# Side-chain requirements of a minibinder against a RelE/ParE family toxin

A surface that mixes lysine and arginine with exposed aromatic and methionine side chains poses a double problem: a binder must cover the nonpolar groups without leaving nearby charges short of water or partners. The site examined here, on a type II toxin-antitoxin system RelE/ParE family toxin from Lactobacillaceae, was of this kind.

Target sequence: MIAYMLSLSMKRVQFIFDKNSDGDSDFADFLDSVPKKERTKLVSVIQKIQEVGLQEAFKMQWAAKLEDNLYEIRTRIGKEYLRGIYFHLEENQYVITHGFKKKTNKTPLKELDRGRQRRDRFMENNN

Starting 76-residue minibinder: EEEEEILKALDDDDMDFQEEGMILYKYALAELQKKGYSKEEADELFIKFAEEKLNSQDLETAKERFEAVKAFVAEQ

Folding the sequences together gives this model.
Amino acid sequence: MIAYMLSLSMKRVQFIFDKNSDGDSDFADFLDSVPKKERTKLVSVIQKIQEVGLQEAFKMQWAAKLEDNLYEIRTRIGKEYLRGIYFHLEENQYVITHGFKKKTNKTPLKELDRGRQRRDRFMENNN
Amino acid sequence: EEEEEILKALDDDDMDFQEEGMILYKYALAELQKKGYSKEEADELFIKFAEEKLNSQDLETAKERFEAVKAFVAEQ
């Protein structure tokens, strides 16, 4: 019982990074490719969503649904819009497929296709 | 009057993006509760609205999203 109370800071949802057969993560590579301020912001947003849950995140537009079981995590620093594409795996576990910078008003179709492909690959390999 | 203060805050390029989203939600919640909705009812309505309308790529600025939120509240 006390452990449950001390775990109030524990995650309501958990994000894990998708990895290819070589163990490389597109999302980790993206995080390494951006300036520290942008990396720190996006990571902190992910951590916050894990703490407060996705219902709260959707209300505040920190996350958005793109299509059936494909979503994006959203933040901005200055004029740089950062996105992380994710999907629901099971229970409170979600998988981030990759990240990108959004320069204009639409999520590029290429990034949607990439997210779909990585989700479908993940589900085939783990179900 | 309060709308003018919100618009000024939302037009600030230095404002934290996550705070912008919180401002829009809190505005909608307050307005829906004035109309008699419970917090749970307002949250359910707002989440559905946000998913269906507020996620539009055409609403890129906080001001555009605020106008959409105002219209949504007025319709309830």

All structures were predicted, and the binding outcomes were computed from them rather than measured. Each mutant was made from, and compared with, the running best, initially the starting design.

## Polar contacts across the site

When I47D was put into the binder, predicted affinity held about level. In helix 3, Ile47 had rested against target Lys59, and aspartate formed a salt bridge to the same lysine. The ion pair apparently repaid the lost nonpolar contact and little more, and the substitution was not kept.

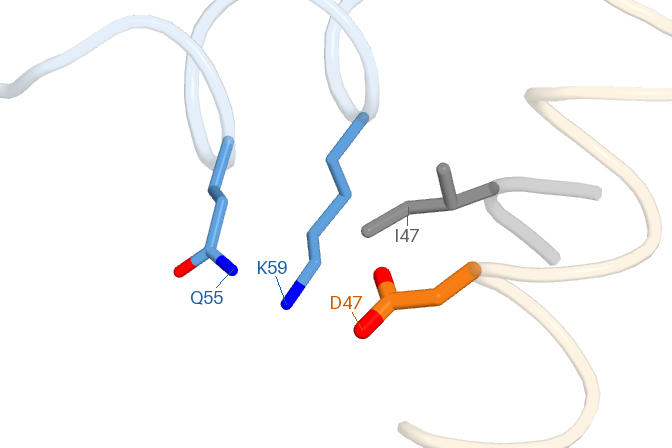
The I47D substitution beside target Gln55 and Lys59, with the old side chain gray, the new one orange and target residues blue. Throughout, dashed lines are the polar contacts of just the one model drawn; the description keeps to bonds found in a majority of the models.

For the D16Q mutant, the computed result was a loss of binding relative to the running best. Loop residue Asp16 had formed a salt bridge with target Lys41, whereas neutral glutamine found no stable partner, suggesting that the charge mattered. The binder retained Asp16.

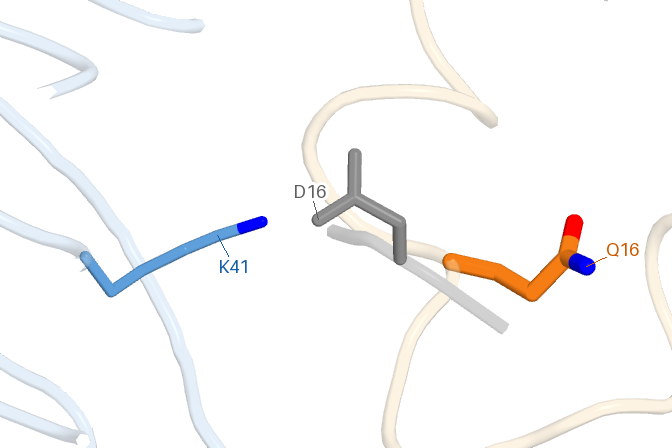
The D16Q substitution with target Lys41.

When F17Y/E51L was introduced, predicted binding declined. In helix 2, Tyr17 preserved the ring's contact with target Arg74, Thr75 and Arg76, reached Gln61 and hydrogen-bonded to Arg74. In helix 3, Leu51 exchanged a salt bridge with target Lys65 for nonpolar contact with Phe58. Binder Gln18 and Met22 also lost contacts with target Trp62. Neither substitution could be blamed alone, and the pair was dropped.

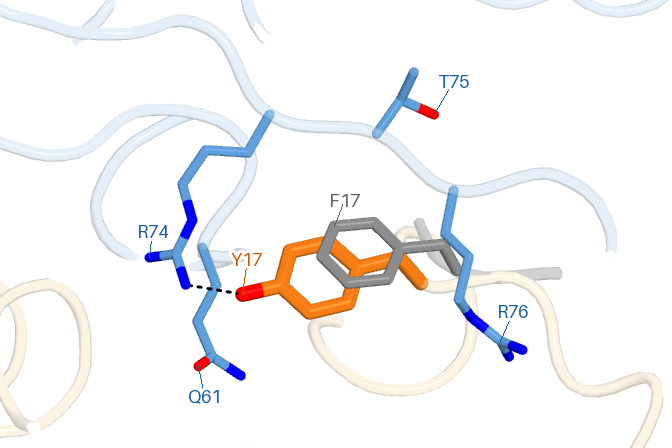
The F17Y substitution with target Gln61, Arg74, Thr75 and Arg76.

With E60S, modelled binding stayed about where it was. Loop residue Glu60 had lain against target Asn105, which the shorter serine only grazed. That contact seemed to contribute little, and the running best was unchanged.

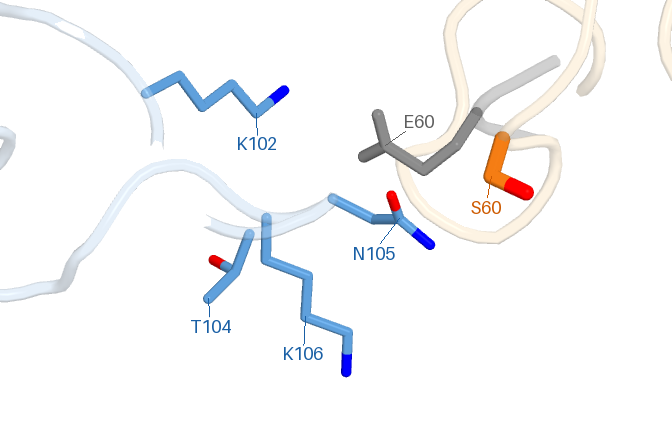
The E60S substitution near target Lys102, Thr104, Asn105 and Lys106.

## Helix 2 and the target surface around Met60 and Trp62

Putting Q18N into the binder lowered predicted affinity. Like Gln18, asparagine hydrogen-bonded to target Lys41 and Thr75 and engaged Trp62, but it no longer reached Val45 or the backbone of Arg74. Being one methylene shorter probably explained the loss, and glutamine stayed.

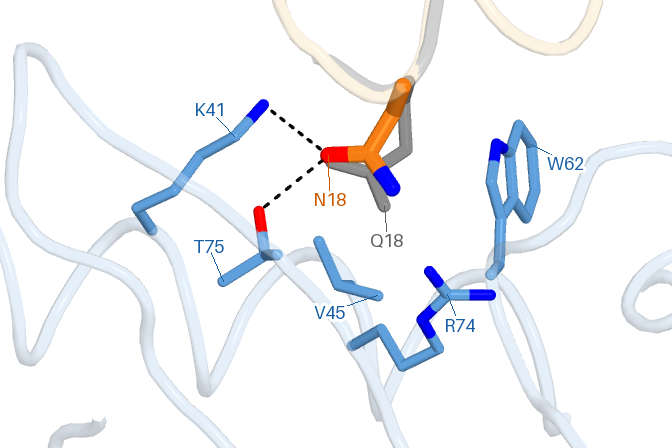
The Q18N substitution among target Lys41, Val45, Trp62, Arg74 and Thr75.

For Y25V, the result was a predicted gain in binding over the running best. Binder Tyr25 had leaned on target Lys59 and hydrogen-bonded to it. Valine gave up that bond but touched both Lys59 and Met60, and binder Lys39 no longer sat near the like charge of target Lys59. A compact nonpolar group appeared to fit this target helix better than a ring. Y25V was carried forward.

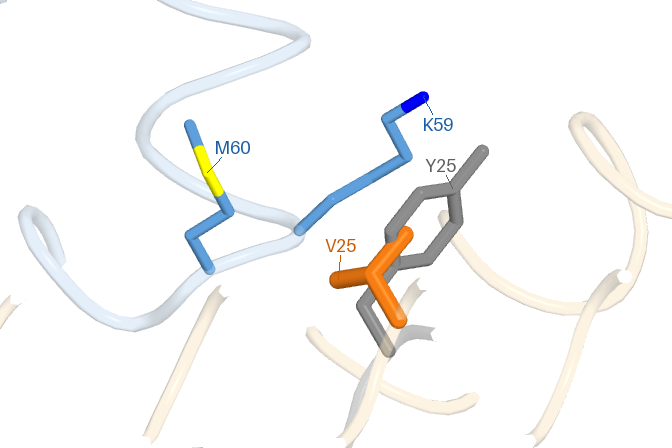
The Y25V substitution with target Lys59 and Met60.

When Q18E was introduced into this running best, computed binding declined. Glutamate formed a salt bridge with target Lys41 and remained against Trp62, but lost the Val45 contact and the hydrogen bonds to Thr75, Trp62 and the Arg74 backbone. A carboxylate cannot donate hydrogen bonds as an amide does, which plausibly mattered in this arrangement. The mutant was set aside.

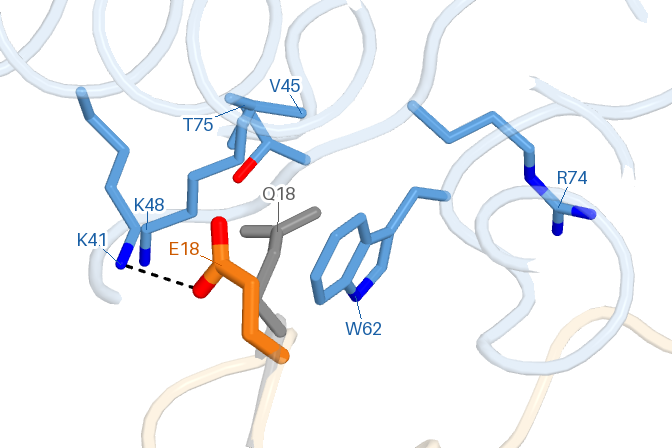
The Q18E substitution among target Lys41, Val45, Trp62, Arg74 and Thr75.

## The basic patch around Arg74 and the helix bearing Lys59

With F17Y/Q57D, predicted binding went up. Tyr17 still lay along target Arg74, Thr75 and Arg76 and added a hydrogen bond to the Gln61 backbone. Binder loop residue Gln57 had contacted target Asn105, Lys106 and Thr107; aspartate stayed on that loop and gained salt bridges to Arg74 and Lys102, despite approaching acidic Glu72. Matching the patch's positive charge was a plausible benefit, although neither substitution was tested alone. Both were carried forward.

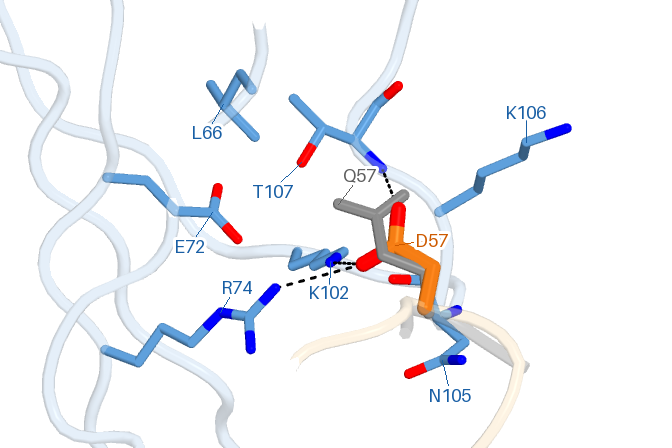
The Q57D substitution with target Glu72, Arg74, Lys102 and Asn105 through Thr107.

When F46M/E60L was put into the binder, predicted affinity fell sharply. Met46 in helix 3 touched target Lys59 as phenylalanine had, while Leu60 left target Asn105 and merely brushed Tyr81. Binder Asn55 lost contacts with target Phe58 and Gln61, and binder Met15 lost its backbone hydrogen bond to target Arg76. These indirect losses may have contributed, but could not be assigned to either substitution. Neither was kept.

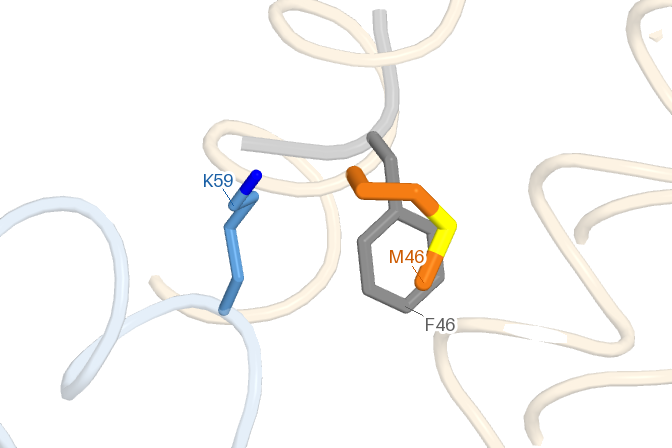
The F46M substitution with target Lys59.

The V25F mutant showed a large loss in modelled binding. Phenylalanine kept valine's contact with target Lys59 but not with Met60, and binder Tyr17 lost its bond to the target Gln61 backbone. Together with the tyrosine result, this suggested that aromatic rings were too bulky here. Val25 remained.

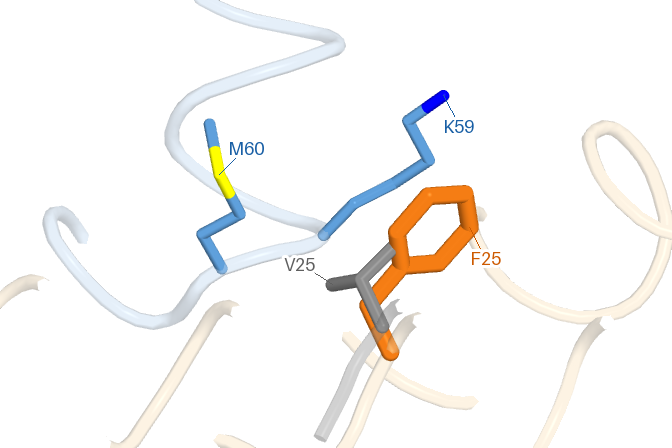
The V25F substitution with target Lys59 and Met60.

When G21A was introduced, predicted binding declined steeply. Gly21 in helix 2 had only skimmed target Met60 and Gln61, and the alanine mutant could not be placed reliably on the target. The added methyl may have crowded a close approach, but no dependable contacts were available to confirm this. Glycine was retained.

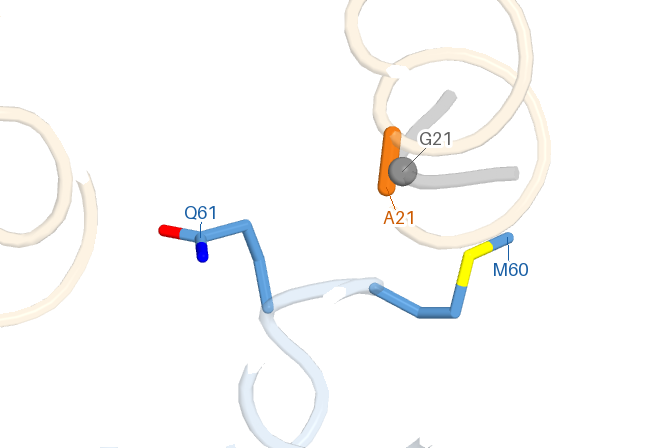
The G21A substitution with target Met60 and Gln61.

With Q18E, now made in a binder carrying F17Y/Q57D, computed binding went up. Glu18 left glutamine's target partners Lys41, Val45, Arg74 and Thr75. It lay instead against Met60 and Trp62, with a hydrogen bond to Trp62 and a backbone-to-backbone bond to Met60. Binder Tyr17 gained a hydrogen bond to target Arg83, and binder Asp13 a backbone bond to target Arg76, although that arginine lost its salt bridge with binder Glu20. The reversal of the earlier result suggested that the intervening substitutions allowed glutamate a different arrangement. Q18E was carried forward.

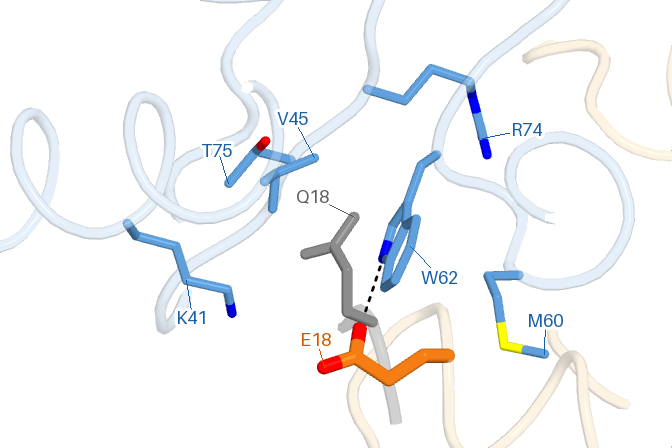
The Q18E substitution among target Lys41, Val45, Met60, Trp62, Arg74 and Thr75.

## The target segment from Phe58 to Lys65

Putting E51Y into the binder greatly lowered predicted affinity. Glu51 had lain against target Phe58 and Lys65, with a backbone-to-backbone hydrogen bond to the latter. Tyrosine additionally reached target Tyr71 but lacked that bond, and binder Asn55 lost its backbone bond to target Arg74. The ring may have unsettled helix 3, and it was not kept.

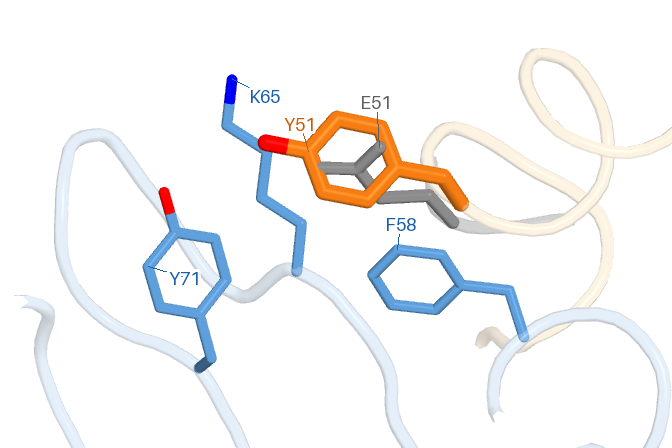
The E51Y substitution with target Phe58, Lys65 and Tyr71.

For G21A, examined this time alongside Glu18, predicted binding was roughly at parity with the running best. Glycine had lightly touched target Lys59 and Gln61; alanine settled against Met60 and Gln61, while binder Glu18 lost its backbone bond to target Met60. Q18E had apparently made the methyl tolerable without making it useful, and Gly21 stayed.

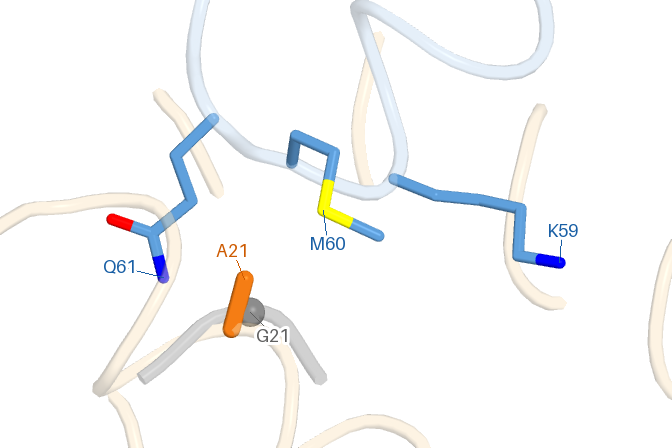
The G21A substitution with target Lys59, Met60 and Gln61.

When N55F was introduced, modelled binding declined severely. Asn55 in helix 3 had hydrogen-bonded to the backbone of target Phe58 and Ala63 while nestling among Gln61, Ala64 and Arg74. The mutant yielded no trustworthy bound arrangement and was discarded. A large ring unable to reproduce the amide's bonds was probably incompatible with this polar niche.

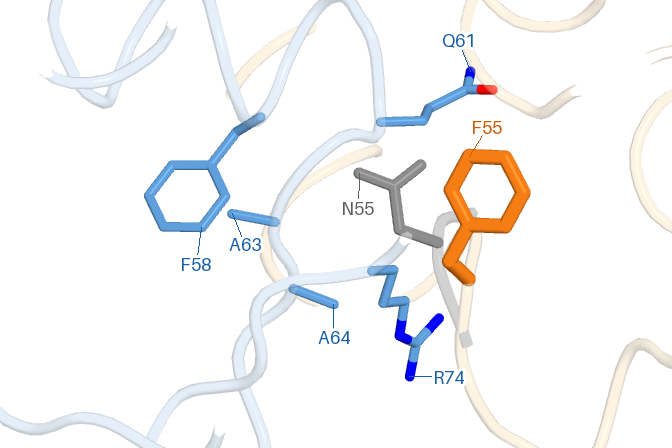
The N55F substitution among target Phe58, Gln61, Ala63, Ala64 and Arg74.

With D43E/E51Y, predicted binding went down by a wide margin. Glu43 in helix 3 preserved aspartate's salt bridge with target Lys59, and Tyr51 kept the contacts with target Phe58 and Lys65, this time including the backbone bond. Loss of that bond therefore could not explain both Tyr51 results, whereas both mutants lacked the backbone bond between binder Asn55 and target Arg74. E51Y alone had sufficed for a large loss, leaving the effect of D43E unresolved. The pair was dropped.

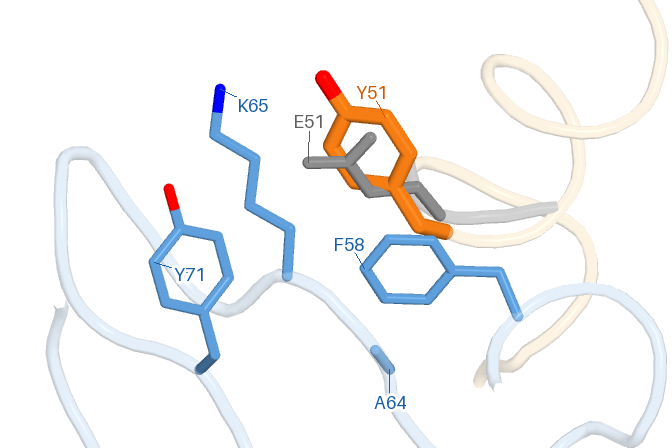
The E51Y substitution with target Phe58, Ala64, Lys65 and Tyr71.

When A50L was put into the binder, predicted affinity fell substantially. Ala50 in helix 3 had sat against target Phe58; leucine met Lys59 and Gln61 instead, and the binder shifted. Its Glu18 picked up target Lys41 and Val45, but its Asp13 and Tyr17 lost their bonds to target Arg76 and Arg83, respectively. Leucine seemed too large for the space, and alanine was retained.

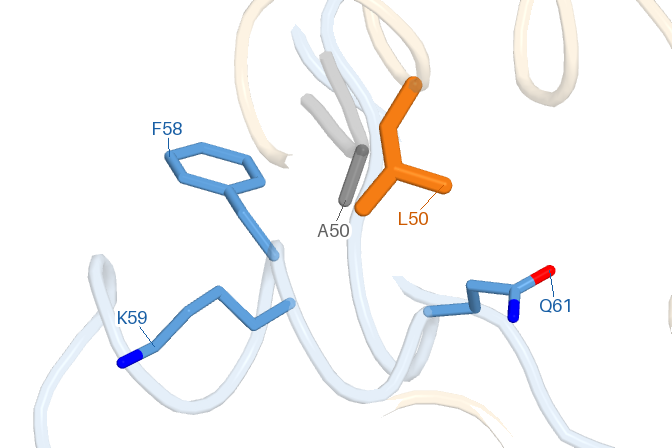
The A50L substitution with target Phe58, Lys59 and Gln61.

## The interface as a whole

The best design overall carried F17Y/Q18E/Y25V/Q57D. It was predicted to bind far better than the starting design, and its interface was modelled with confidence.

Final sequence: EEEEEILKALDDDDMDYEEEGMILVKYALAELQKKGYSKEEADELFIKFAEEKLNSDDLETAKERFEAVKAFVAEQ

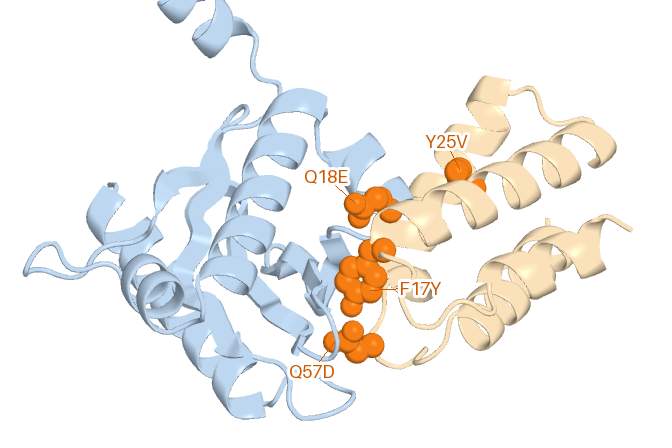
The final complex, with the target pale blue, the binder pale orange and side chains that differ from the start as orange spheres.

The predictions favored acidic binder residues opposite the target's basic groups: Asp16 facing Lys41, and Asp57 facing Arg74 and its neighbors. Asp57 was favored jointly with Tyr17, whose ring covered the target strand from Arg74 to Arg76. Added charge was not automatically useful, since an aspartate at binder position 47 brought no gain at target Lys59, which was already paired with binder Asp43.

Against target Phe58 through Gln61, the predictions favored small binder residues: glycine at 21, with alanine tolerated only alongside Glu18, valine at 25 and alanine at 50. Binder position 18 preferred a long polar side chain, glutamine before F17Y/Q57D and glutamate afterward, and position 55 favored asparagine, whose amide could bond to the target backbone. The substitutions to avoid, on these predictions, were aromatic rings at 25, 51 and 55, added bulk at 50, a shortened amide at 18, a neutral residue at 16 and the F46M/E60L pair.